The target is a SUI1 domain-containing protein from Amniota.

Target sequence: MSAIQNLHSFDPFADASKGDELLPGGAEDYIHIRIQQRNGRKTLTTVQGIADDYDKKKLVKAFKKKFACNGTVIEHPEYGEVIQLQGDQRKNICQFLIEIGLAKDDQLKVHGF

Starting antibody Fv, with VH and VL each numbered sequentially: VH: QVQLQESGPGLVKPSETLSLTCTVSGFLIDIISWHWVRQAPGKGLEWLGVIDYDETTYYNTPFTSRLTISVDTSKNQFSLKLSSVTAADTAVYYCARRLYRALDHWGQGTLVTVSS VL: EIVLTQSPDFQSVTPKEKVTITCRASQSVSNYLHWYQQKPDQSPKLLIKHASQSMSGIPSRFSGSGSGTDFTLTINSLEAEDAATYYCQQSLGLTTTFGQGTKLEIK

Folding the sequences together gives this model.
Amino acid sequence: MSAIQNLHSFDPFADASKGDELLPGGAEDYIHIRIQQRNGRKTLTTVQGIADDYDKKKLVKAFKKKFACNGTVIEHPEYGEVIQLQGDQRKNICQFLIEIGLAKDDQLKVHGF
Amino acid sequence: QVQLQESGPGLVKPSETLSLTCTVSGFLIDIISWHWVRQAPGKGLEWLGVIDYDETTYYNTPFTSRLTISVDTSKNQFSLKLSSVTAADTAVYYCARRLYRALDHWGQGTLVTVSS
Amino acid sequence: EIVLTQSPDFQSVTPKEKVTITCRASQSVSNYLHWYQQKPDQSPKLLIKHASQSMSGIPSRFSGSGSGTDFTLTINSLEAEDAATYYCQQSLGLTTTFGQGTKLEIK
Repeated sequence: MSAIQNLHSFDPFADASKGDELLPGGAEDYIHIRIQQRNGRKTLTTVQGIADDYDKKKLVKAFKKKFACNGTVIEHPEYGEVIQLQGDQRKNICQFLIEIGLAKDDQLKVHGF
Repeated sequence: QVQLQESGPGLVKPSETLSLTCTVSGFLIDIISWHWVRQAPGKGLEWLGVIDYDETTYYNTPFTSRLTISVDTSKNQFSLKLSSVTAADTAVYYCARRLYRALDHWGQGTLVTVSS
Repeated sequence: EIVLTQSPDFQSVTPKEKVTITCRASQSVSNYLHWYQQKPDQSPKLLIKHASQSMSGIPSRFSGSGSGTDFTLTINSLEAEDAATYYCQQSLGLTTTFGQGTKLEIK
């Protein structure tokens, strides 16, 4: 199995489950960008909250090409489809989402540094 | 900043084909769905149809035999063709982006008059 | 087809008064009901998505409520610039419908 597939048993939201930043509400326009470690030293970036109107598979393909990284879409029981990318892609994701008009700067919540 | 701009002839003869193009700037056209809506003078908004990111189309029932919506990703444009037009097809035609399940960005609209 | 019926069709209102516009769906649309404002010779502008979520830059005097089949747009303390036609729209799926519109005039 690839390093990306080893992440399906990992819950990228476990550390944030108690925070206000994950509370459900009427302002679900935020896109949450998180960094996580798995299997020791490997870093992953997750992107949560991209509207269901988007083709997330095509977005992952664009991310992989632009950032030269692996990536996949996973299904989370509570948060739906979440994009996972290999490495710390937080800055790259923010710049790209703003560049293509998918998000404004004030819609992006970047976690962890 | 996403912008949508309708273009095409403002006058079309009865029985001919109405053809409009929506040019999308500041956004990728092939990751979301795009809609056409029209409004006859003094009337309400009438949904015409949608093209989804996989190029699947859905048309409002009265238009299924006359309407074609298509996309040209190389030009970042999507288009409307409505065949066999009559005076009842005189309207302002809008293109729009679907986001949050709503139409969050609209073009400025273009009036198409069907007249001999 | 899901039919949306707005009420009233037309209303003339004094500035500073509260305005209520209703939208009734022929079947449940959950919270996938949106409100638009259209001023003369302009494109529609999305005010409220998902029944009650105001879009960025929309004045706080606009609010929405409801779910399922019954929805309300409220304008608290109407301003002269609010004279427009208001539409509801359902988007349960990719196929969509609009209400017939409610025209507001300011006395």

Every structure and every effect on binding described here is predicted by computation, not measured.

## Variant 1: VH Phe27→Tyr

Phe27→Tyr in CDR-H1 leaves predicted binding about the same, so the starting sequence remains the working design. Either ring rests against target Tyr54 and Gly101. The added hydroxyl forms a hydrogen bond to target Tyr54, while the backbone of VH Tyr53 loses one to target Lys58. The gain and the loss may offset each other.

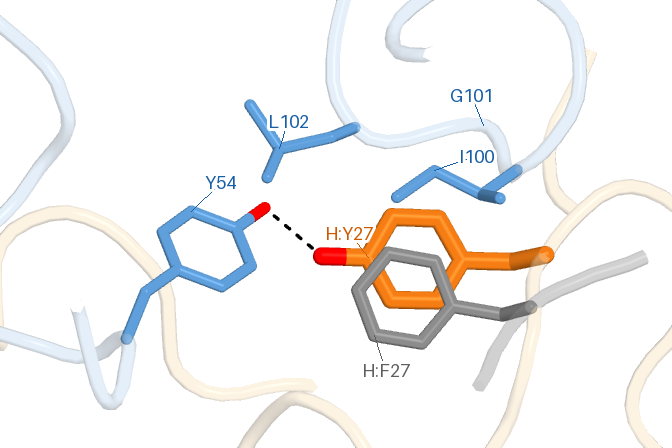
VH Phe27→Tyr, with the old side chain in gray, the new one in orange, and target Tyr54, Ile100, Gly101 and Leu102 in blue. Each close-up shows one of several predicted models, with close polar atoms joined by dashes; the text follows the consensus of the predictions, so the two can differ.

## Variant 2: VH Arg97→Tyr

Arg97→Tyr in CDR-H3 ranks lower and is not kept. The arginine only grazes target Tyr54 and Gly101, and the tyrosine variant cannot be placed reliably on the target. Such light contact does not explain the drop, although a rigid ring may fit poorly at the base of this loop.

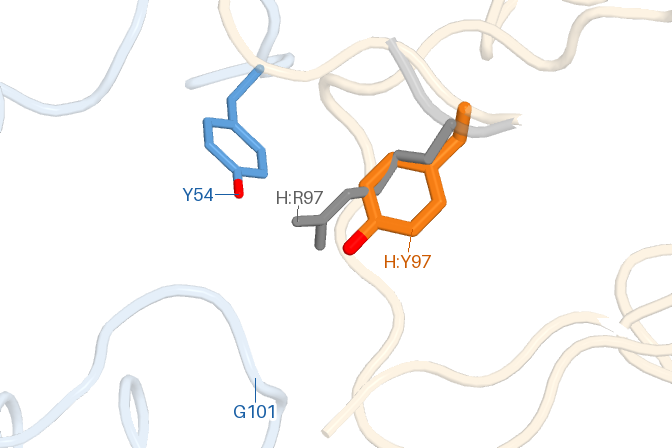
VH Arg97→Tyr, overlaid on the working design's pose, near target Tyr54 and Gly101.

## Variant 3: VH Ile31→Lys

The CDR-H1 mutation Ile31→Lys is predicted to impair binding and is dropped. Isoleucine lies against target Tyr54, and its backbone hydrogen-bonds to that of target Asp55. The lysine model is too uncertain to read contacts from, but a positive charge is plausibly unwelcome in a partly nonpolar site near target Lys58.

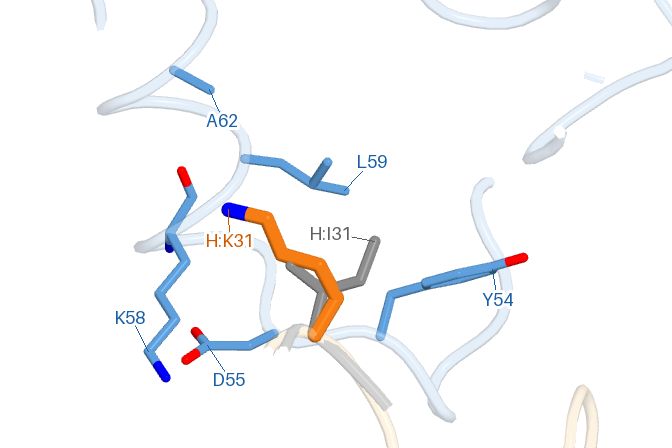
VH Ile31→Lys, superposed on the working design, with target Tyr54, Asp55, Lys58, Leu59 and Ala62.

## Variant 4: VH Leu99→Gln

With Leu99→Gln in CDR-H3, predicted binding is stronger, and this variant becomes the working design. Leucine offers only packing, against target Asp53 and Tyr54. Glutamine gives up the Asp53 contact but stays against Tyr54, and it hydrogen-bonds to both that tyrosine and the backbone of target Leu102. These target loops present polar groups that an amide can pair with and a hydrocarbon cannot, which probably accounts for the gain.

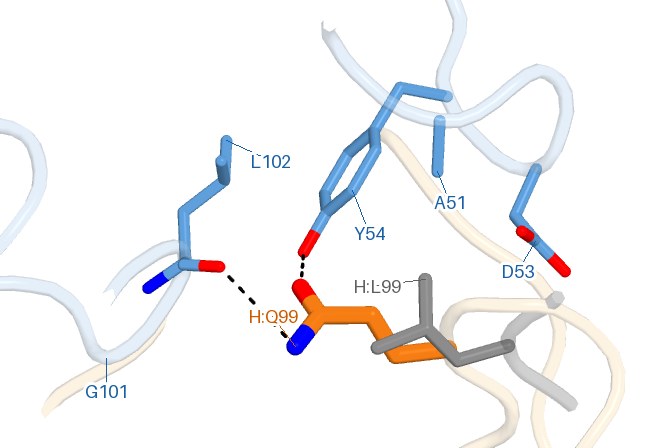
VH Leu99→Gln among target Ala51, Asp53, Tyr54, Gly101 and Leu102.

## Variant 5: VH Arg98→Glu

Arg98→Glu in CDR-H3 is expected to reduce affinity sharply, so arginine stays. It forms a salt bridge with target Asp53, part of an acidic loop that also carries Asp52 and Asp55. No dependable binding arrangement emerges with glutamate. Reversing the charge likely turns attraction to this loop into repulsion.

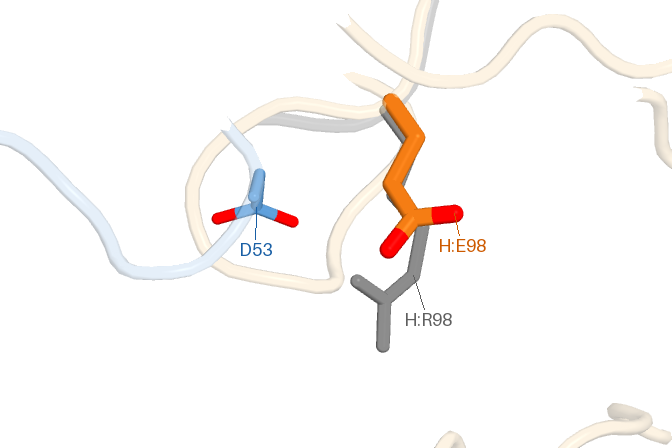
VH Arg98→Glu, overlaid on the working design's pose, beside target Asp53.

## Variant 6: VH Ile31→Trp

Ile31→Trp in CDR-H1 ranks higher and joins VH Gln99 in the working design. Before the mutation, isoleucine touches target Tyr54, Lys58 and Leu59. Tryptophan keeps those contacts and extends to Ala62, Phe96 and Ile100 on the target's helices, though the backbone hydrogen bond to target Asp55 is lost. The broad indole appears to cover a hydrophobic patch that isoleucine only partly reaches.

Neighbouring residues adjust too. VH Leu28 gains a main-chain hydrogen bond with target Ile100, and VH Tyr53 leaves target Tyr54 while gaining a hydrogen bond to Asp55 and packing against Lys58.

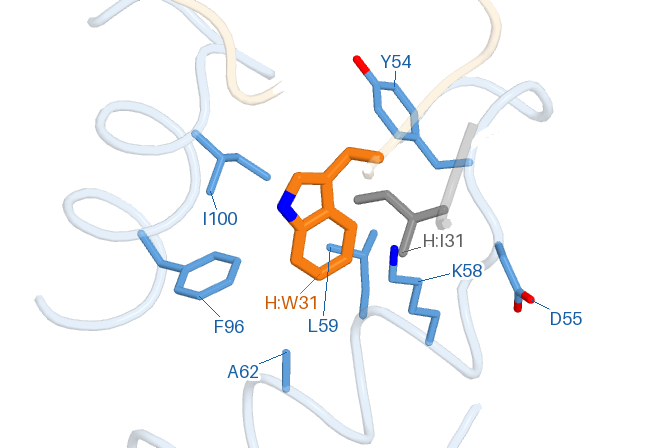
VH Ile31→Trp with target Tyr54, Lys58, Leu59, Ala62, Phe96 and Ile100.

## Variant 7: VH Trp31→Val

Predicted binding is weaker with Trp31→Val, and the working design retains tryptophan. Valine behaves much like the earlier isoleucine, recovering the backbone bond to target Asp55 but falling short of Ala62, Phe96 and Ile100.

The binder also shifts. VH Leu28 parts from target Ile100, which VH Phe27 now touches, and VH Tyr53 trades its hydrogen bond to target Asp55 for its earlier contacts with Tyr54 and Lys58. This reversal supports the idea that reach across the hydrophobic patch matters at VH position 31.

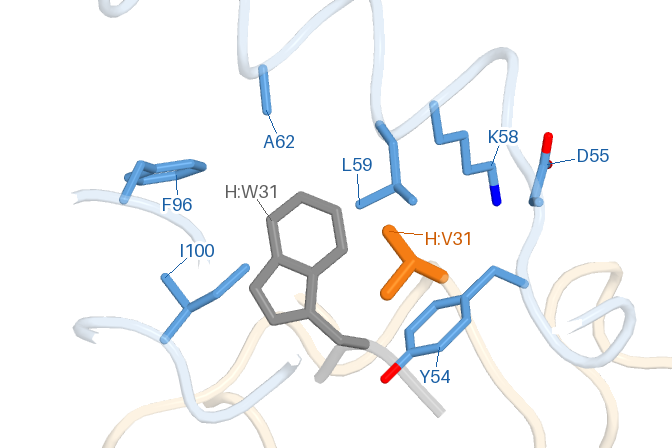
VH Trp31→Val facing target Tyr54, Asp55, Lys58, Leu59, Ala62, Phe96 and Ile100.

## Variant 8: VH Arg98→Asn

Arg98→Asn in CDR-H3 ranks far lower and is set aside. Asparagine still reaches target Asp53, but through a neutral hydrogen bond in place of the salt bridge. Polar contact alone seems insufficient here, suggesting that the acidic loop needs arginine's positive charge and perhaps its length.

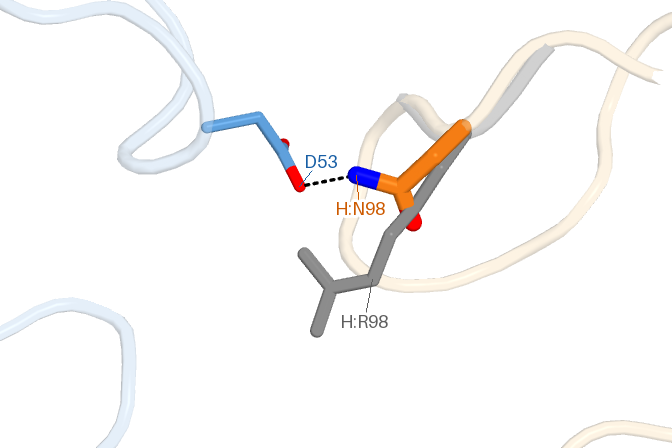
VH Arg98→Asn beside target Asp53, with the earlier binder superposed on the new pose.

## Variant 9: VH Ile32→Arg

In CDR-H1, Ile32→Arg is predicted to impair binding severely and is not carried forward. Isoleucine sits against target Asp53 and Tyr54, whereas the arginine variant's placement is uncertain. A nearby aspartate might seem to invite a positive charge, but the space probably suits a compact nonpolar group better than a long charged one.

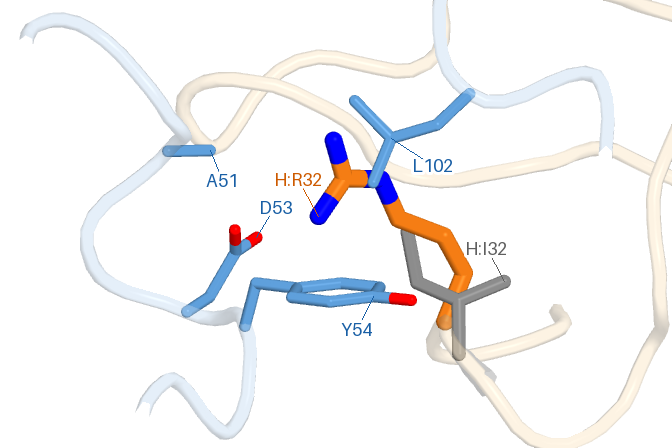
VH Ile32→Arg near target Ala51, Asp53, Tyr54 and Leu102.

## Variant 10: VH Gln99→His

Gln99→His in CDR-H3 ranks about level with the working design, which keeps glutamine. In this background, both residues lie against target Tyr54 and hydrogen-bond to it. The imidazole can apparently stand in for the amide, consistent with a site that favors packing combined with a polar group.

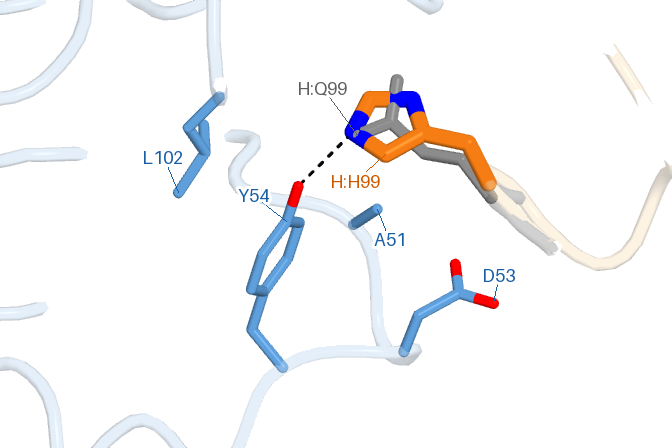
VH Gln99→His alongside target Ala51, Asp53, Tyr54 and Leu102.

## Variant 11: VH Ile32→Thr

Predicted binding is much weaker after Ile32→Thr in CDR-H1, so isoleucine remains. The smaller, more polar threonine still touches target Tyr54 but no longer Asp53. VH Trp31 also loses contact with target Tyr54, and a new hydrogen bond from VH Tyr100 to target Gln107 evidently does not compensate. Together with the arginine result, this suggests that isoleucine's size and nonpolar surface support the packing around target Tyr54.

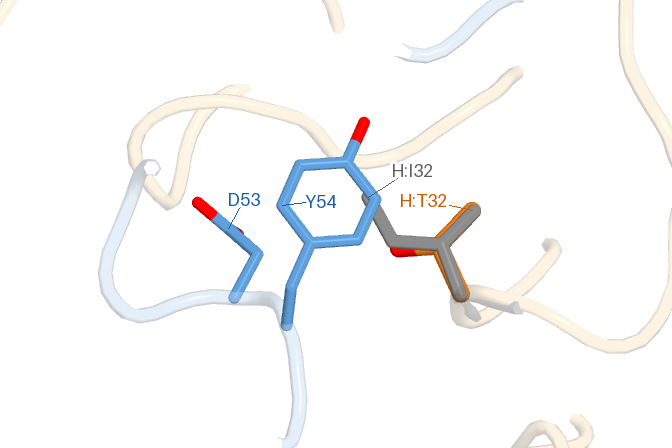
VH Ile32→Thr next to target Asp53 and Tyr54.

## Variant 12: VH Arg98→Glu

Arg98→Glu, now made in a design carrying VH Trp31, again ranks far lower and is discarded. The mutation removes the salt bridge to target Asp53 and leaves no trustworthy model of the complex. The extra hydrophobic contact from tryptophan apparently cannot make up for an acid facing the acidic loop.

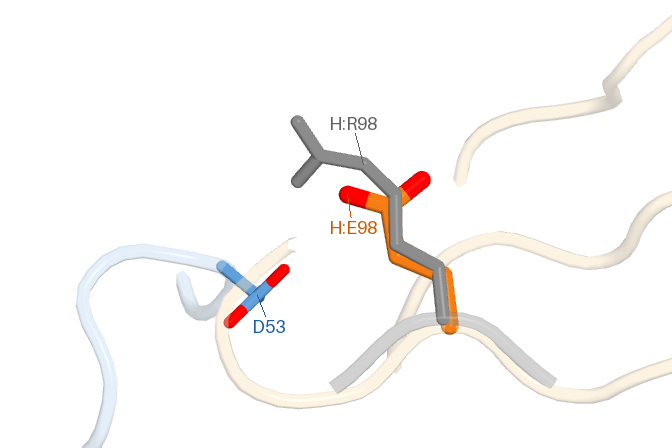
VH Arg98→Glu, superposed on the working design's pose, with target Asp53.

## Variant 13: VH Phe27→Ser

Phe27→Ser in CDR-H1 is expected to enhance affinity and enters the working design alongside VH Trp31 and Gln99. Phenylalanine lies against target Tyr54, Gly101 and Leu102, while serine only brushes Ile100 and Gly101.

The gains appear in CDR-H3, where VH Arg97 forms a hydrogen bond to the backbone of target Gly101 and VH Gln99 recovers its bond to the backbone of target Leu102. Removing the ring may give these side chains room to reach the target loop. That would also fit the neutral result for tyrosine, which keeps the bulk.

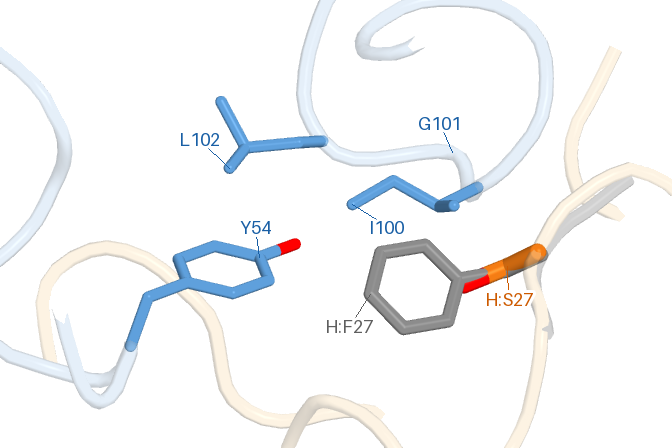
VH Phe27→Ser with target Tyr54, Ile100, Gly101 and Leu102.

## Variant 14: VH Tyr53→Glu

The CDR-H2 mutation Tyr53→Glu is predicted to impair binding greatly, and tyrosine is retained. It hydrogen-bonds to target Asp55 and rests against both Asp55 and Lys58. Glutamate instead brings a negative charge close to that aspartate, making repulsion the likely cause. Elsewhere, VH Tyr100 loses its hydrogen bond to the backbone of target Asp29.

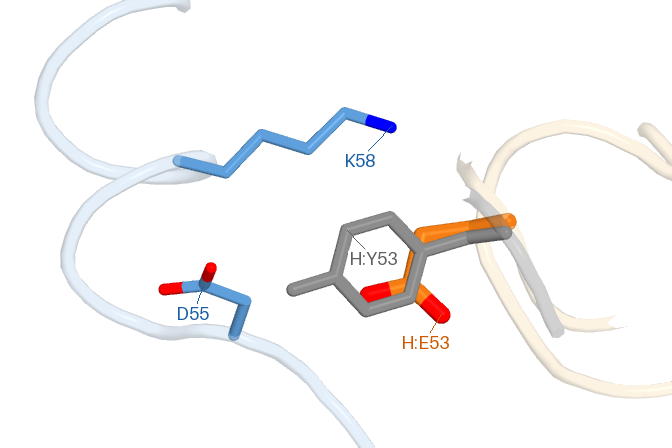
VH Tyr53→Glu beside target Asp55 and Lys58.

## Variant 15: VH Tyr100→Pro

Tyr100→Pro in CDR-H3 ranks much lower, leaving the working design unchanged. The tyrosine side chain contacts target Asp29 and Ala51 and hydrogen-bonds to the Asp29 backbone, while its own backbone bonds to target Asp53. The proline variant has no well-defined placement. Proline lacks both the phenol ring and a backbone NH, and it restricts loop geometry, so it could disrupt all these interactions at once.

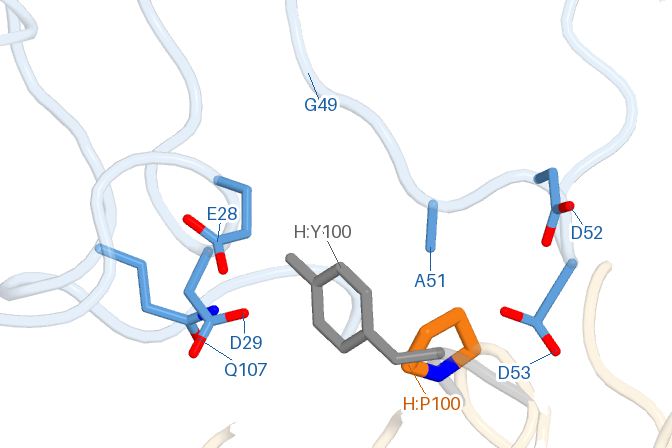
VH Tyr100→Pro, overlaid on the working design's pose, near target Glu28, Asp29, Ala51, Asp52 and Asp53.

## Variant 16: VH Arg97→Asn

With Arg97→Asn in CDR-H3, predicted binding is far weaker, and the mutation is not kept. Arginine now hydrogen-bonds to the backbone of target Gly101. Asparagine is probably too short to do so, though its model is too uncertain to confirm this. Since tyrosine ranks lower even in a design without that bond, arginine may also help shape the loop or complement the target's nearby negative charge.

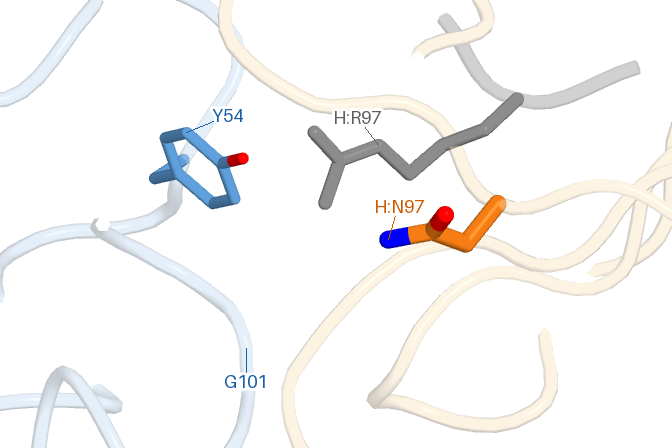
VH Arg97→Asn near target Tyr54 and Gly101.

## The resulting design and what the target favors

The best design overall carries VH Phe27→Ser/Ile31→Trp/Leu99→Gln. It ranks far higher than the start, and its interface is modelled with confidence.

Final sequence: VH: QVQLQESGPGLVKPSETLSLTCTVSGSLIDWISWHWVRQAPGKGLEWLGVIDYDETTYYNTPFTSRLTISVDTSKNQFSLKLSSVTAADTAVYYCARRQYRALDHWGQGTLVTVSS VL: EIVLTQSPDFQSVTPKEKVTITCRASQSVSNYLHWYQQKPDQSPKLLIKHASQSMSGIPSRFSGSGSGTDFTLTINSLEAEDAATYYCQQSLGLTTTFGQGTKLEIK

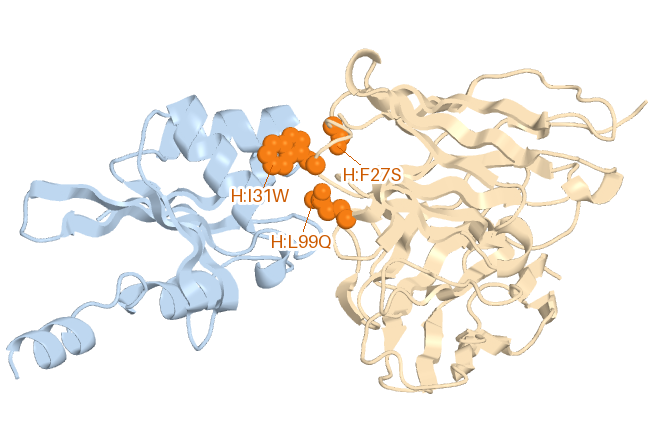
The whole final complex, with the target in pale blue, the binder in pale orange, and side chains that differ from the start as orange spheres.

The predictions favor a binder that meets the target's acidic residues with positive charge. VH Arg98 pairs with target Asp53, and neither asparagine nor glutamate can replace it. VH Arg101 and VL Lys49 form salt bridges with target Asp52 and Asp29, respectively, and VL Gln53 hydrogen-bonds to target Glu28, although no variant tests these positions.

For nonpolar packing, the models prefer a large aromatic at VH 31, spanning from target Tyr54 to the helical patch of Leu59, Ala62, Phe96 and Ile100. VH Leu28 borders this patch, and a compact hydrophobic isoleucine at VH 32 sits against target Asp53 and Tyr54.

Around that core, they favor hydrogen-bonding side chains: glutamine or histidine at VH 99 for target Tyr54, arginine at VH 97 for the target Gly101 backbone, and tyrosines at VH 53 and 100 for target Asp55 and Asp29. A small serine at VH 27 appears to leave room for the bonds from CDR-H3.

The predictions argue against acidic residues at VH 53 or 98, lysine or a small side chain at VH 31, arginine or threonine at VH 32, tyrosine or asparagine at VH 97, and proline at VH 100.